# Mutations in a nanobody designed against a tail assembly chaperone

Target, a tail assembly chaperone from Pseudomonadota: MTDTQNKTAVAGADMAAFATRKTGNDGIRLSLSLPDGTPTDRYLVVRNFRSDAYRAKLAEIRERLAEGGKPTDAQREADRLSLIASLVAGWNFGTDCTQENVEAFLREAQLVAEQVDRVATDDDRFFGKGSSPSSSGSKVN

Starting nanobody (VHH): QVQLVESGGGLVQVGGSLRLSCVVSGSDFSRYDVGWYRQAPGKRREMVADIFFSGLLYYAGSVKGRFTISRDNAKKTSYLQMNNVKPEDTGVYYCRLSRFRDYWGQGTQVTVSS

Residues are numbered sequentially along each chain. All structures and binding effects were computed, not measured, and may be mistaken.

The site on the target was mostly helical, combining the nonpolar Leu58, Ile61 and Leu65 with the charged Arg62, Arg76, Asp79, Arg80 and Asp117. In the starting model, binder Leu56 and Tyr58 covered the nonpolar patch, and binder Phe52 lay against target Arg76, Asp79 and Arg80. Binder Asp33, Asp50 and Arg99 formed salt bridges with target Arg80, Arg76 and Asp117, respectively. Each round was built on and compared with the best design so far, the incumbent.

Round 1. The predicted effect of L56I was that binding became neither stronger nor weaker. In CDR2, Leu56 had rested against target Leu58, Ile61 and Arg62, and isoleucine kept the first two contacts. An aliphatic side chain of the same size apparently served this patch about equally well. The starting design remained the incumbent.

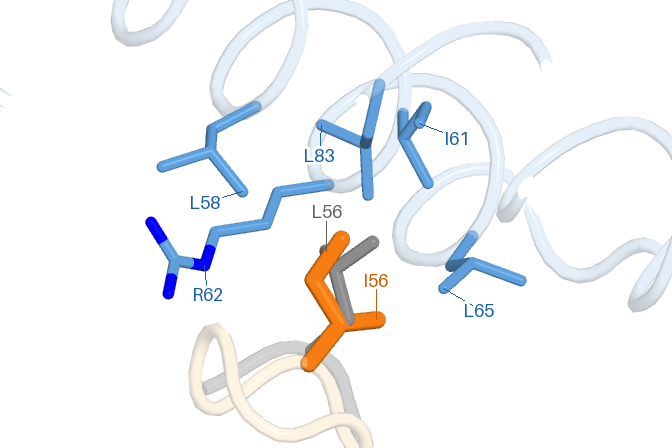
Close-up of L56I near target Leu58, Ile61 and Arg62, with the old side chain in gray, the new one in orange and target residues in blue. In every panel, a dashed line is a polar contact in that particular model; only those that persist from model to model count as bonds in the text.

Round 2. L56E was evaluated for its effect on binding, and the prediction was unfavorable. Glutamate gave up all three of leucine's contacts and met only target Leu65. The pose shifted, and binder Tyr37 lost its hydrogen bond to target Arg76. A carboxylate is costly to bury among nonpolar side chains, which plausibly explained the result. Leu56 was retained.

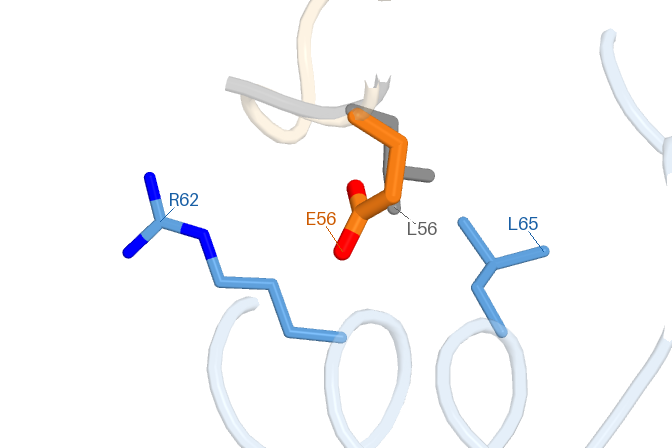
Close-up of L56E near target Arg62 and Leu65, with the old binder laid onto the new pose.

Round 3. S54N appeared to improve predicted binding. Ser54 in CDR2 had only grazed the target. Asparagine hydrogen-bonded to target Tyr54, packed against target Leu58 and made a backbone hydrogen bond with target Arg62, while the CDR3 contacts adjusted slightly. The longer amide probably reached partners that serine could not. This design became the incumbent.

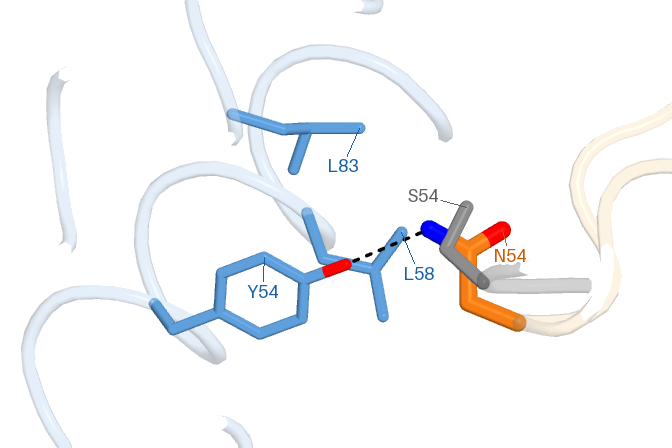
Close-up of S54N with target Tyr54, Leu58 and Leu83.

Round 4. F100L was judged neutral for predicted binding. Phe100 in CDR3 had lain against target Arg118, which the smaller leucine scarcely reached. The ring's contact therefore seemed to contribute little, and the incumbent was unchanged.

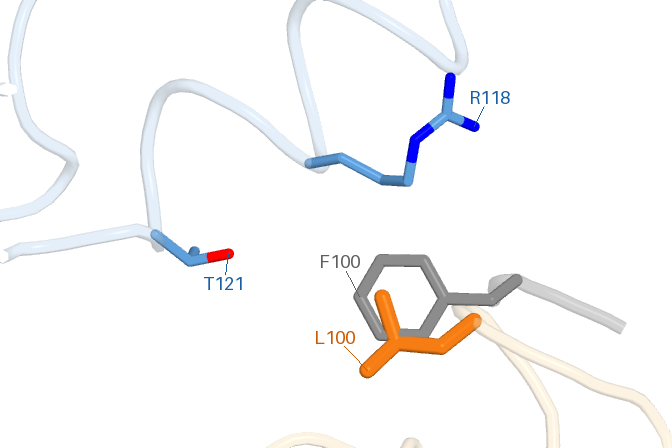
Close-up of F100L with target Arg118 and Thr121.

Round 5. As a result of F52W, a large gain in affinity was predicted. In CDR2, Phe52 had packed against target Arg76 and Arg80, and tryptophan kept both while extending to target Leu83. Elsewhere, binder Arg31 gained a contact with target Phe49 and a salt bridge with Asp123, though it also approached the like-charged Arg50. Binder Arg96 no longer sat close to target Arg76. The broad, electron-rich indole suits arginine neighbors and may have covered this surface more fully. The mutation was carried forward with S54N.

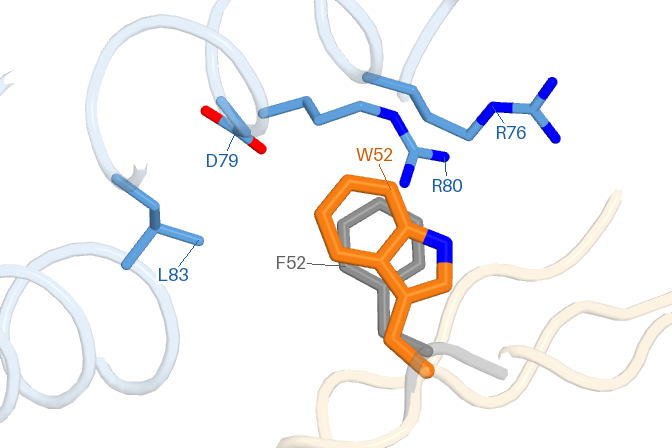
Close-up of F52W with target Arg76, Asp79, Arg80 and Leu83.

Round 6. In the computational screen, R101G was predicted to leave binding about unchanged. Neither arginine nor glycine at this CDR3 position made a lasting contact with the target. Binder Arg31 lost its contacts with target Phe49, Arg50 and the Thr121 backbone at no evident net cost. The incumbent stood.

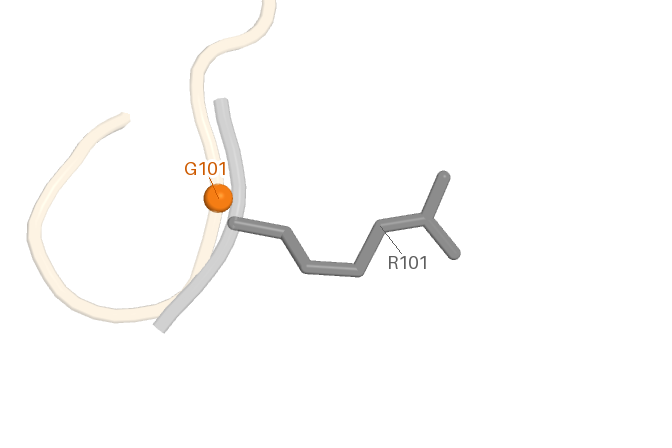
Close-up of R101G, with no target residue near enough to be drawn.

Round 7. The predicted effect of N54H was much weaker binding. Histidine kept asparagine's contacts with target Tyr54, Leu58 and Arg62 and added packing against Tyr54, while binder Arg31 lost target Phe49 and Asp123. The local contacts did not explain so large a drop, although the bulkier ring may have fitted less comfortably than the amide. Asn54 was retained.

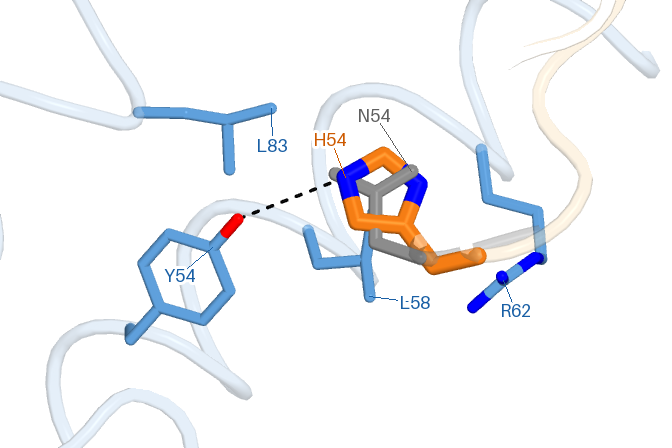
Close-up of N54H with target Tyr54, Leu58 and Arg62.

Round 8. W52E was evaluated next, and the predicted effect on binding was neutral. Glutamate replaced tryptophan's packing on target Arg76, Arg80 and Leu83 with a salt bridge to Arg76. The salt bridge from binder Asp33 to target Arg80 and the hydrogen bond from binder Tyr58 to target Asp79 were both lost. Charge pairing apparently compensated, suggesting a second way to engage this basic patch. The incumbent kept Trp52.

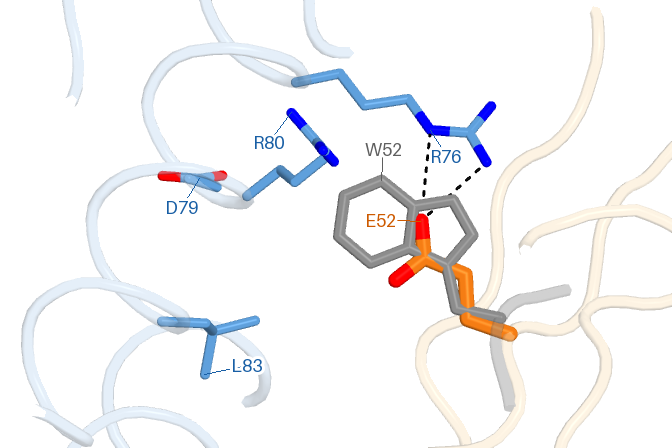
Close-up of W52E with target Arg76, Arg80 and Leu83.

Round 9. Y58W appeared to have little effect on predicted binding. Binder Tyr58 in CDR2 had packed against target Leu65, Pro71 and Arg76 and hydrogen-bonded to Asp79. In a shifted pose, tryptophan kept Leu65 and Pro71 but traded the other two for target Lys70 and a hydrogen bond to the Gly69 backbone. The exchange seemed roughly even, and the mutation was not adopted.

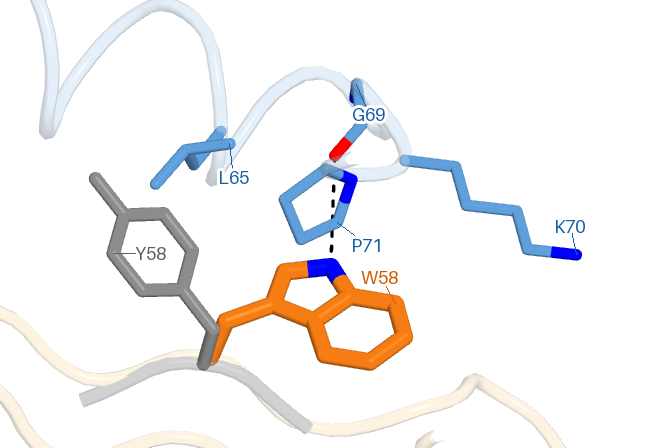
Close-up of Y58W with target Leu65, Gly69, Lys70 and Pro71, the old binder laid onto the new pose.

Round 10. Y59F was rated neutral for modelled binding. Tyr59 in CDR2 had just brushed target Pro71, and phenylalanine made no persistent contact. The hydroxyl presumably did little at this edge of the interface. The incumbent was unchanged.

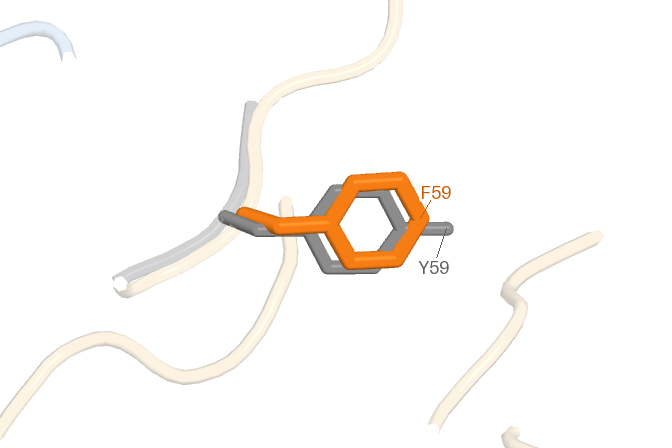
Close-up of Y59F, where no target residue lies close enough to be shown.

Round 11. As a result of W52Q, affinity was predicted to fall. Glutamine held none of tryptophan's contacts with target Arg76, Arg80 and Leu83, and binder Arg31 lost target Phe49 and Asp123. Glutamine is close to glutamate in size but uncharged, so it probably fared worse because it offered neither a ring nor a salt bridge. Trp52 was retained.

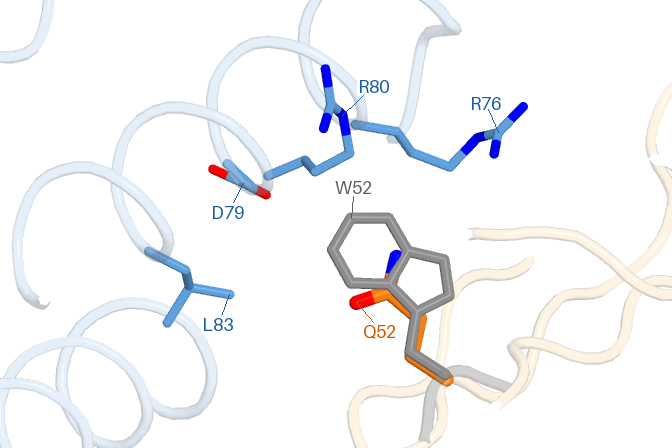
Close-up of W52Q with target Arg76, Arg80 and Leu83.

Round 12. The screen predicted that F53L would weaken binding. Phe53 in CDR2 had rested on target Phe49 and Thr121, whereas leucine engaged neither. Binder Arg31 also lost several contacts, and binder Arg99 came near the like-charged target Arg80. The ring's reach and flat face were probably needed to meet Phe49. The mutation was discarded.

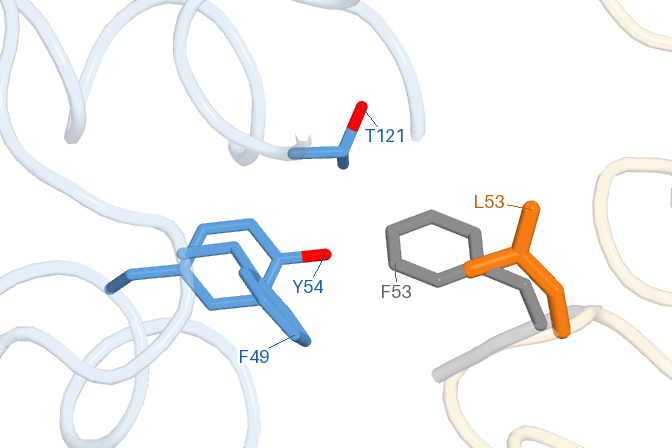
Close-up of F53L with target Phe49, Tyr54 and Thr121.

Round 13. The expected effect of D50S was no appreciable change in binding. Binder Asp50 in CDR2 had formed a salt bridge with target Arg76 in the starting design but made only marginal contact in the incumbent. Serine made no stable contact, so there seemed to be little to lose. The incumbent stood.

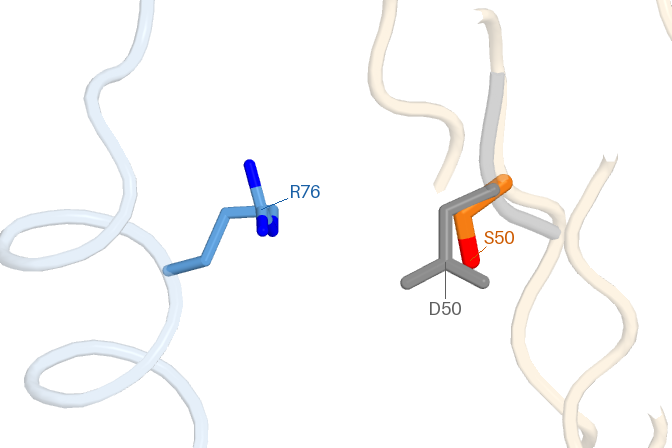
Close-up of D50S with target Arg76.

Round 14. R31W was evaluated for binding, and the computed verdict was neutral. Arg31 in CDR1 had packed on target Phe49, hydrogen-bonded to the Thr121 backbone and paired with Asp123, at the price of lying near Arg50. Tryptophan instead packed on target Arg118 and hydrogen-bonded to Thr121, while binder Phe100 moved from Arg118 to target Ile84, Ala113 and Glu114. Arg31's contacts thus appeared replaceable, making their loss a doubtful explanation for the declines in other rounds. The mutation was not adopted.

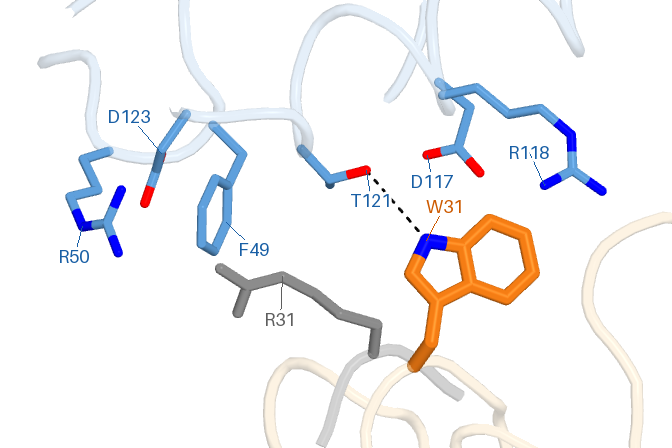
Close-up of R31W with target Phe49, Arg50, Arg118, Thr121 and Asp123.

Round 15. L56F appeared to impair predicted binding severely. Phenylalanine kept leucine's contacts with target Leu58, Ile61 and Arg62 and added Leu65. However, binder Arg96 returned to the vicinity of target Arg76, and binder Arg31 lost target Phe49 and Asp123. The contacts alone did not account for the size of the loss. Since isoleucine had been tolerated, the ring may have been too bulky for the binder to seat well. Leu56 was retained.

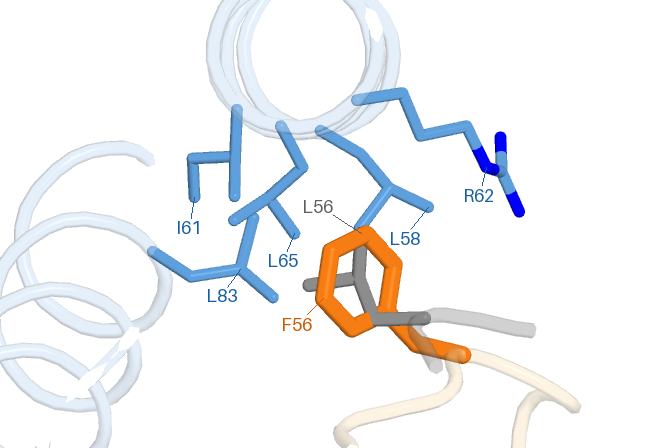
Close-up of L56F with target Leu58, Ile61, Arg62 and Leu65.

The best design overall carried F52W/S54N. Its interface was modelled with confidence, and it was predicted to bind far better than the starting nanobody.

Final sequence: QVQLVESGGGLVQVGGSLRLSCVVSGSDFSRYDVGWYRQAPGKRREMVADIWFNGLLYYAGSVKGRFTISRDNAKKTSYLQMNNVKPEDTGVYYCRLSRFRDYWGQGTQVTVSS

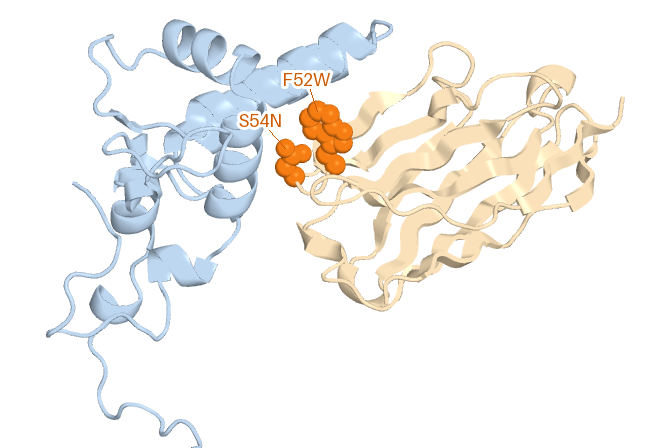
The whole final complex, with the target in pale blue, the binder in pale orange and the side chains changed by F52W/S54N as orange spheres.

The predictions favored an interface carried mainly by CDR2. At binder position 52, facing target Arg76, Arg80 and Leu83, they favored tryptophan over phenylalanine, with glutamate a comparable alternative. They preferred phenylalanine at 53 against target Phe49, asparagine at 54 beside target Tyr54, and leucine or isoleucine at 56 on target Leu58 and Ile61. Either tyrosine or tryptophan served at binder position 58, over target Leu65 and Pro71. Binder Asp33 and Arg99 supplied salt bridges in the final model but were never varied, and the substitutions tried at binder positions 31, 50, 59, 100 and 101 made little difference. The predictions argued against glutamine at 52, leucine at 53 and glutamate at 56, and most strongly against histidine at 54 and phenylalanine at 56, even though both rings added contacts.